Mutating a minibinder against a Lacticaseibacillus paracasei esterase

The target was an esterase from Lacticaseibacillus paracasei.

Target sequence: MGSYIAEAVATKIPQDLSGLILNVSAAHNPASALADTAKNDNIPLDKVERRDYWIRHLTIDKGNIKQLTDSGFQKNSLSPEDEDRALRSITAFDFRNELPKITCPTLITSGLYDPVNGPSKGIEIQKYIPNACFVVFKSGHLQRLEMPTAYHHVVDDFIETVAR

Starting binder: MSEEEERKRRTEELIEYFIRRGVLDPENEEDRELIEHLRKMAENPSFRAYIRDGVIILNLGGFFQ

The two are predicted to dock like this:
Amino acid sequence: MGSYIAEAVATKIPQDLSGLILNVSAAHNPASALADTAKNDNIPLDKVERRDYWIRHLTIDKGNIKQLTDSGFQKNSLSPEDEDRALRSITAFDFRNELPKITCPTLITSGLYDPVNGPSKGIEIQKYIPNACFVVFKSGHLQRLEMPTAYHHVVDDFIETVAR
Amino acid sequence: MSEEEERKRRTEELIEYFIRRGVLDPENEEDRELIEHLRKMAENPSFRAYIRDGVIILNLGGFFQ
Repeated sequence: MGSYIAEAVATKIPQDLSGLILNVSAAHNPASALADTAKNDNIPLDKVERRDYWIRHLTIDKGNIKQLTDSGFQKNSLSPEDEDRALRSITAFDFRNELPKITCPTLITSGLYDPVNGPSKGIEIQKYIPNACFVVFKSGHLQRLEMPTAYHHVVDDFIETVAR
Repeated sequence: MSEEEERKRRTEELIEYFIRRGVLDPENEEDRELIEHLRKMAENPSFRAYIRDGVIILNLGGFFQ
């Protein structure tokens, strides 16, 4: 979700960026998929149960909720009602005609097993951003939590490349 | 075998891997366009496809060592 906002901003001010990281994003998306998810009655109303629901559905380590929680997955502080409101506010978008305006070095990441935005979505973004590297982690949607060492190595290498 | 031939061979192996994993569907028109895009990237001598620490990297333009 933050990556869609990053795309929207980067396409409007491309000359102001020295580098861009797009985690688990897409070049275009119908809003109905996320709106349908927000209306799904199977999503718990209790904040803790809701967190565990997202861990089970977004990651490949379904049985290790405690480890993922201890590693910082609780960063989402929104109430269930505010989360539903945020999910409903995501509108359909299509950046395919605007992405080529992004000329800065760009890192695109995907999770091989991501049920939301898999690697085909990342390849599509790379198709439109000329100065991009595409990286696939053998993880679900929460790459930073599921493969922290590999994720940080990739990001640190990218930052060092951009800083030169 | 030339550097170009090896680069293209590695790219075809990666495409087959993505098909086997269900990432790309060769029966889908949009996915066929992505497959062709990957093949076109492999024509670029600067393109590198490799695995590091369990991560697949497709690098155009030399961002990583």

All structures and binding effects here were computed, and only experiments could confirm them.

The predicted affinity conferred by V23L/F63E/F64Y trailed far behind that of the starting design, and the variant had no reliable pose. Binder Val23 had rested on target Pro119 and Ser120, while binder Phe63 and Phe64 had covered a largely nonpolar patch including target Pro105, Leu107, Cys133 and Phe158. A charge and a hydroxyl may have been costly to bury there, although no single mutation could be blamed.

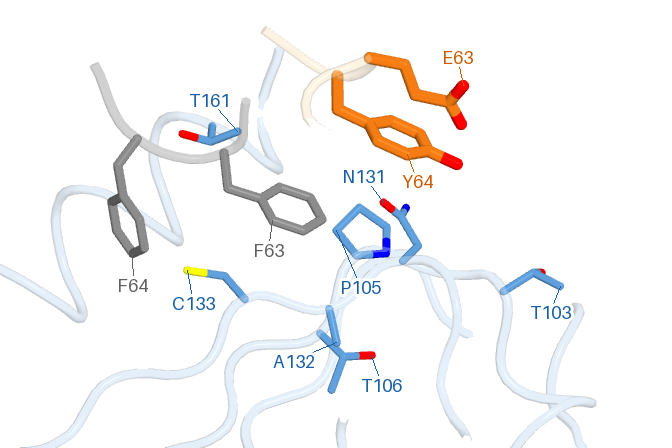
F64Y and F63E, overlaid on the earlier pose near target Pro105, Cys133 and Thr161, with old side chains gray, new ones orange and target residues blue. Dashes in these pictures mark polar contacts in a single prediction; the text follows the consensus of the predictions, so the two can differ.

I56L yielded a looser predicted binder, with an uncertain placement. Binder Ile56 had made a backbone hydrogen bond with target Val136, pairing two strands. Leucine has the same backbone, so the contacts did not explain the loss, but isoleucine's stronger preference for strands may have mattered.

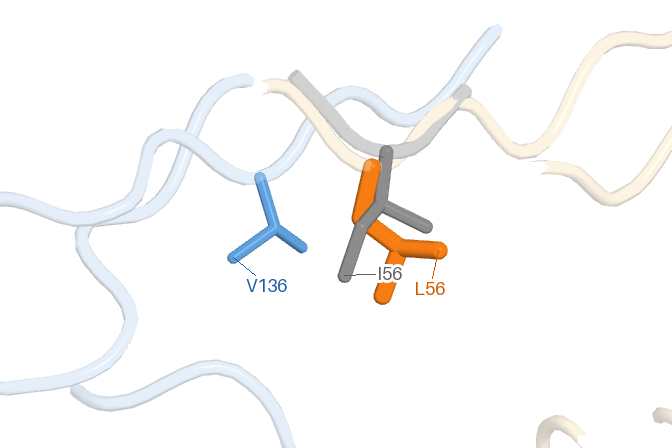
I56L beside target Val136.

With H37N/S46T/I56V, predicted recognition deteriorated sharply and no dependable complex emerged. Binder His37 had hydrogen-bonded to target Gln126 and leaned on Lys127, whereas binder Ser46 had no steady contact. Valine suits strands, so if position 56 contributed, isoleucine's size and shape probably counted too.

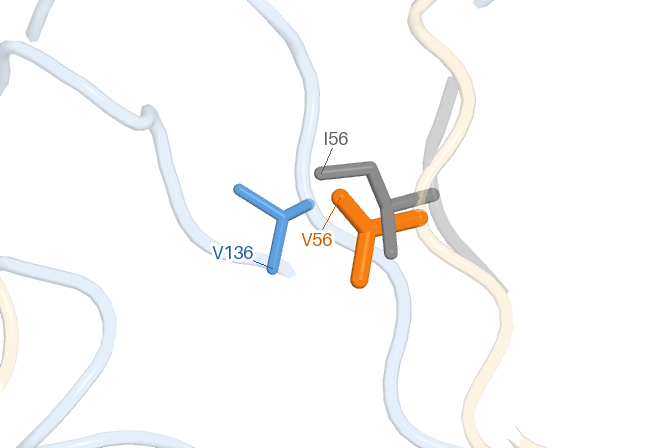
I56V overlaid on the earlier pose, beside target Val136.

The computed affinity conferred by H37R/L58V fell far short of the running best, still the starting design, and the binder could not be placed with confidence. Arginine may have been repelled by target Lys127. Binder Leu58 had met target Phe134 through both backbone and side chain, and a shorter valine might not have reached the ring.

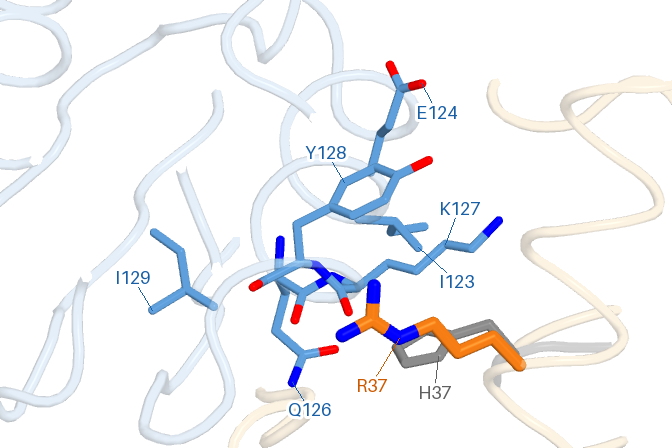
H37R overlaid on the earlier pose, near target Glu124, Gln126 and Lys127.

V23F/V55I gave a much looser predicted binder without a trustworthy pose. Both binder valines had lain against the target, Val23 on Pro119 and Ser120, and Val55 on Val135 and Phe137. Both replacements were larger, which suggested crowding at one site or both.

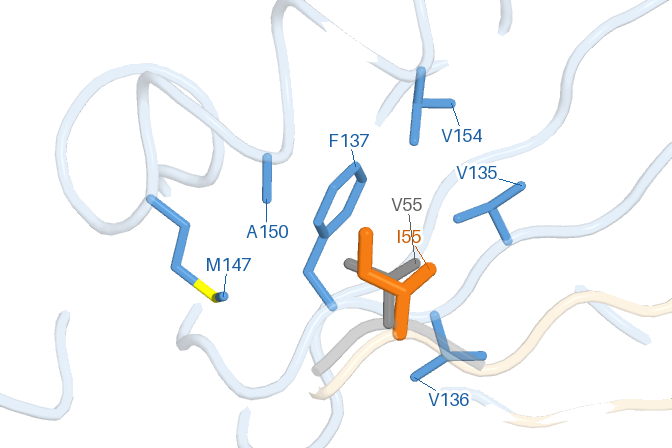
V55I near target Val135 and Phe137.

When L34Q was made, modelled recognition worsened greatly and the pose became uncertain. Binder Leu34 had nestled against Ser120, Ile123 and Glu124 on a target helix. A polar amide was presumably a poor substitute for leucine against the hydrocarbon of Ile123.

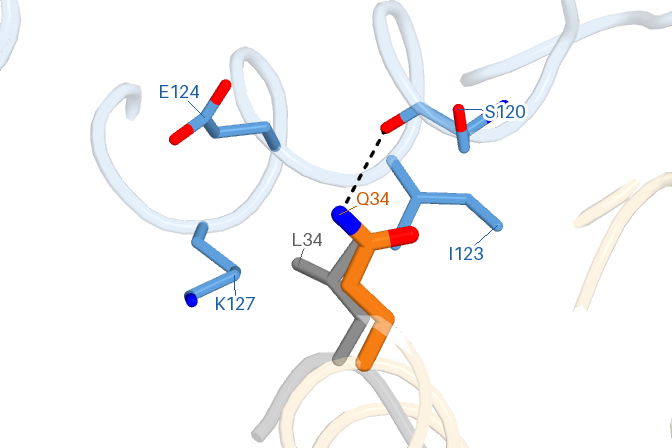
L34Q near target Ser120, Ile123 and Glu124.

The predicted affinity conferred by F64L exceeded that of the running best, and the mutation was carried forward. Binder Leu64 kept target Cys133, Asp157 and Phe158 but gave up the phenylalanine's contacts with Leu107, Val135 and Val154. Binder Arg21 also lost its hydrogen bond and packing with target Tyr113. These losses did not explain the gain, though the smaller side chain may have fitted with less strain.

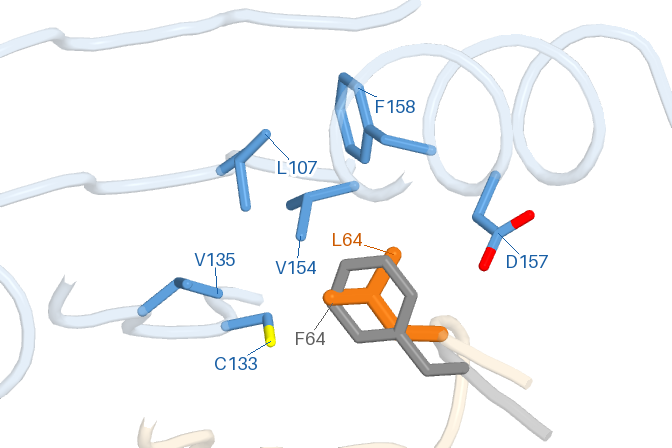
F64L near target Cys133, Asp157 and Phe158.

L38I/I57V/L64M produced a far looser predicted binder, although each position kept its target partners: Ile123 for 38, Val135 for 57, and Cys133, Asp157 and Phe158 for 64. Target Gln126 exchanged its hydrogen bond with binder His37 for one involving the backbone of binder Leu58. Such modest changes left the large drop unexplained.

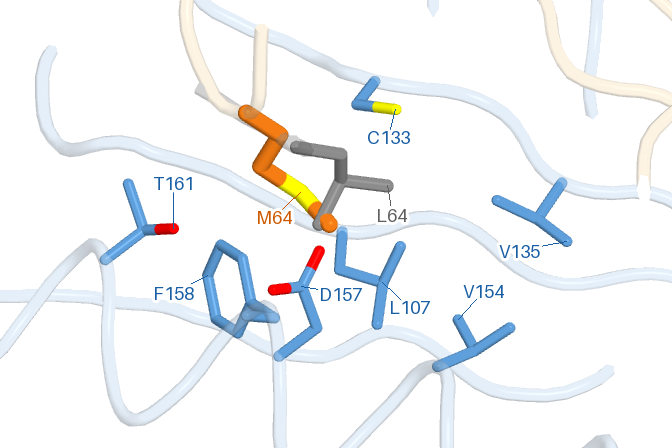
L64M near target Cys133, Asp157 and Phe158.

With L34I/L58M/L60P, predicted recognition declined steeply, leaving no credible pose. The mutations altered binder Leu34 on the target helix, Leu58 against target Phe134, and Leu60, which had only grazed target Gln126, Pro130 and Ala132. Isoleucine branches close to the backbone and may have suited the binder's helix poorly, but its effect was not isolated.

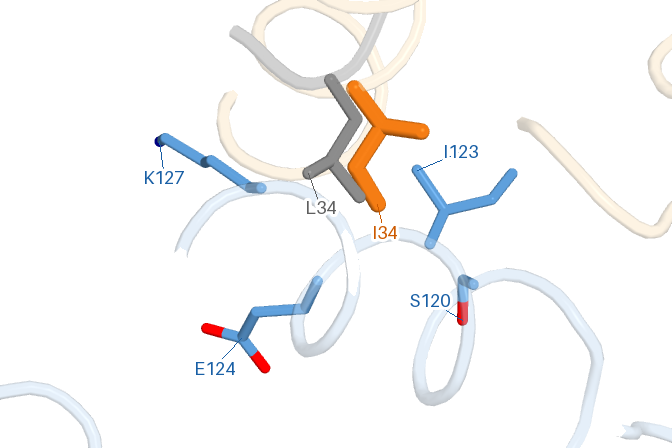
L34I near target Ser120, Ile123 and Glu124.

The computed affinity conferred by V23F alone lay far below that of the running best, and the complex was not reliably modelled. The space beside target Pro119 and Ser120 apparently accepted valine but not an aromatic ring. This mutation could therefore have accounted for the earlier V23F/V55I result, leaving V55I unresolved.

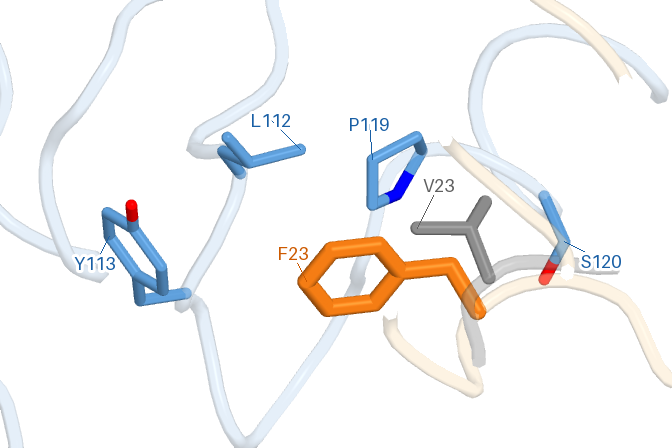
V23F near target Pro119 and Ser120.

H37Y/L60W yielded a much looser predicted binder. Binder Tyr37 lay against target Ile123 and Lys127 and hydrogen-bonded to the backbone of Gln126, while binder Arg21 recovered its contacts with target Tyr113. The bulky Trp60 merely brushed target Pro130, Asn131 and Ala132. The added contacts offered no explanation for the decline.

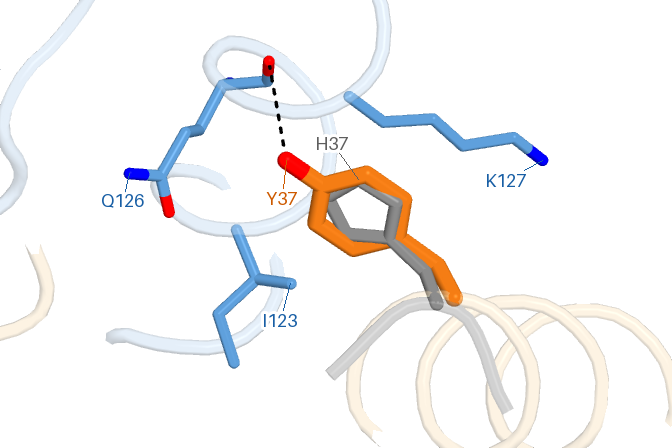
H37Y near target Ile123, Gln126 and Lys127.

Once V23L/L24D was introduced, modelled recognition deteriorated markedly and no firm pose remained. Binder Leu24 had touched target Ile123, a poor neighbour for a charged aspartate. Position 23 had also grown, and every enlargement there had accompanied a large predicted loss, so either mutation was a plausible cause.

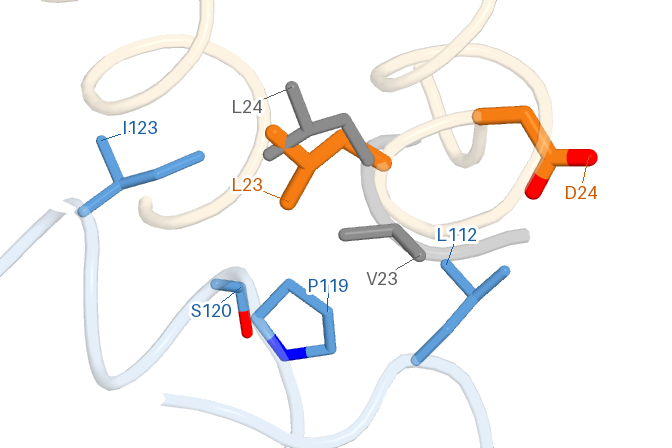
V23L and L24D overlaid on the earlier pose, near target Pro119, Ser120 and Ile123.

The predicted affinity conferred by L38Y/L60M surpassed that of the running best, and both mutations were kept. Binder Tyr38 retained the contact with target Ile123 and added packing and a hydrogen bond with Gln126, whose bond to binder His37 disappeared. Binder Met60 formed a backbone hydrogen bond with target Ala132, and binder Met41 reached Gln126. Tyrosine seemed well matched to adjoining nonpolar and polar partners, but longer strand pairing could also have helped.

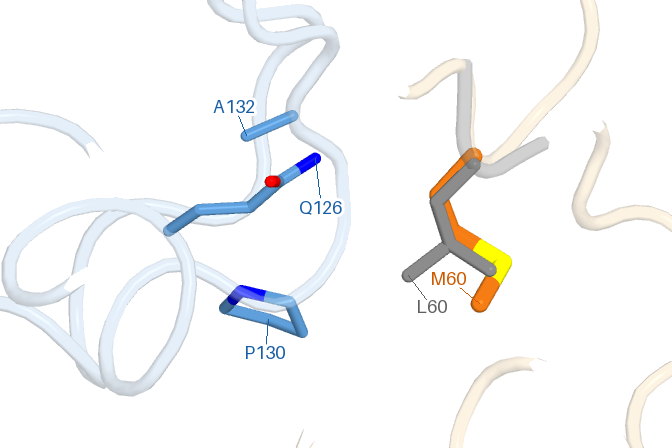
L60M near target Gln126, Pro130 and Ala132.

R21E/L58F/F63L, applied to this binder, yielded a tighter predicted binder and became the running best. Binder Glu21 scarcely reached target Tyr113, which arginine had hydrogen-bonded. Phe58 preserved the backbone bonds to target Gln126 and Phe134 and set a ring against the latter. Leu63 kept target Pro105, Asn131, Ala132, Cys133 and the backbone bond to Thr161, but no longer packed against Phe158 or Thr161. Binder Met60 lost its bond to target Ala132. Aromatic packing at 58 or an easier fit at 63 may have outweighed these losses.

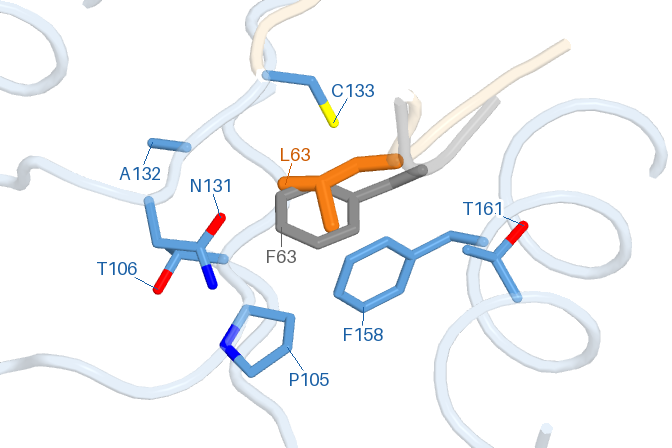
F63L near target Pro105, Cys133 and Thr161.

With M60P, predicted recognition continued essentially unaltered, and methionine was retained. Binder Pro60 settled against target Ala132 and Cys133, which methionine had only skimmed, and binder Asn59 regained contact with Cys133. Proline's tolerance here hinted that the earlier L34I/L58M/L60P loss arose at 34 or 58, although the background differed.

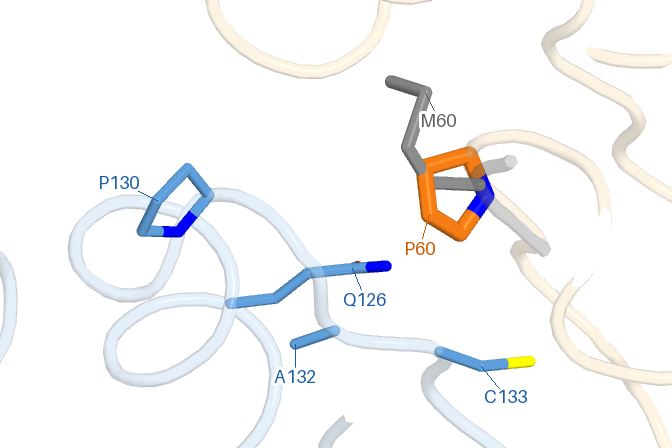
M60P near target Ala132 and Cys133.

The computed affinity conferred by N44S/F58L/L63F trailed that of the running best by a wide margin. Binder position 44 had no steady contact in either form, and Leu58 kept the same partners. Phe63 again packed against target Phe158 and Thr161, while binder Gln65 lost its backbone hydrogen bond and packing with target Asp157. Since two mutations were reversions, the result supported Phe58 and Leu63 as a pair, though N44S might have contributed.

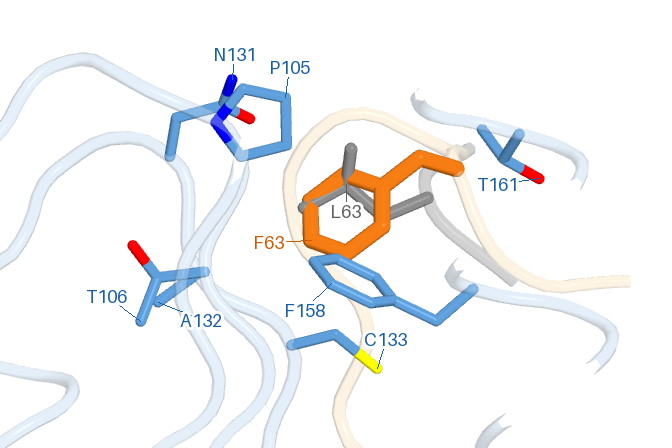
L63F near target Pro105, Phe158 and Thr161.

H37N yielded a binder predicted to be about equivalent to the running best, and it was not adopted. Binder Asn37 leaned on target Lys127 as histidine had. With Tyr38 now bonding to target Gln126, histidine was probably dispensable, which need not have held in the earlier H37N/S46T/I56V variant.

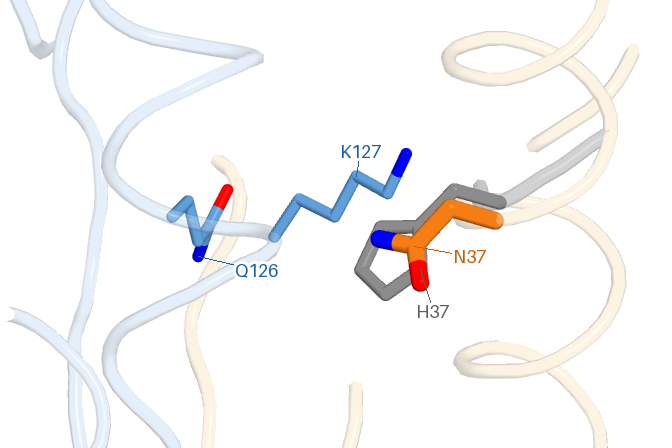
H37N near target Gln126 and Lys127.

The best design overall carried R21E/L38Y/L58F/L60M/F63L/F64L. It had a confidently modelled interface and was predicted to bind far better than the starting design.

Final binder: MSEEEERKRRTEELIEYFIREGVLDPENEEDRELIEHYRKMAENPSFRAYIRDGVIIFNMGGLLQ

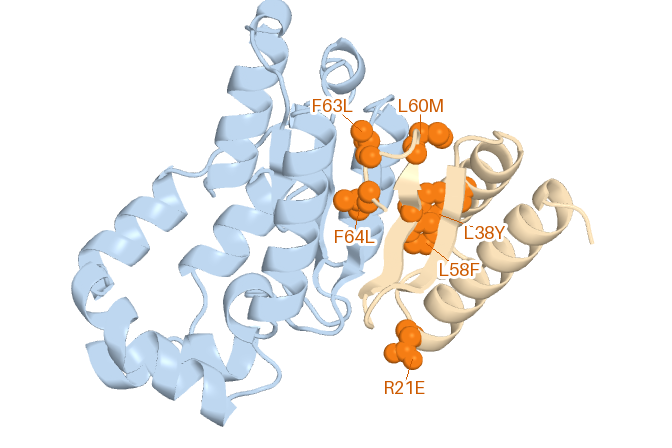
The final complex, with the target pale blue, the binder pale orange and side chains that differ from the start as orange spheres.

Taken together, the predictions favored a binder strand paired with target Phe134 and Val136, with isoleucine at 56, phenylalanine at 58, and Val55 and Ile57 covering target Val135. Beyond the strand, they favored leucines over phenylalanines at 63 and 64, around target Cys133, with the clearest evidence at 64. Against the target helix, they favored a small Val23, nonpolar Leu24 and Leu34 on Ile123, and, as part of a double mutation, Tyr38 reaching Gln126. Salt bridges from binder Glu33 to target Lys127 and binder Arg52 to target Asp157 were present at both start and finish but went untested.

The predictions argued against an aromatic ring at 23, glutamine at 34 and leucine at 56. Less certainly, they disfavored charges at 24 and 63 and large residues at 37. Throughout, a well-fitting side chain appeared to matter more than one that simply touched more of the target.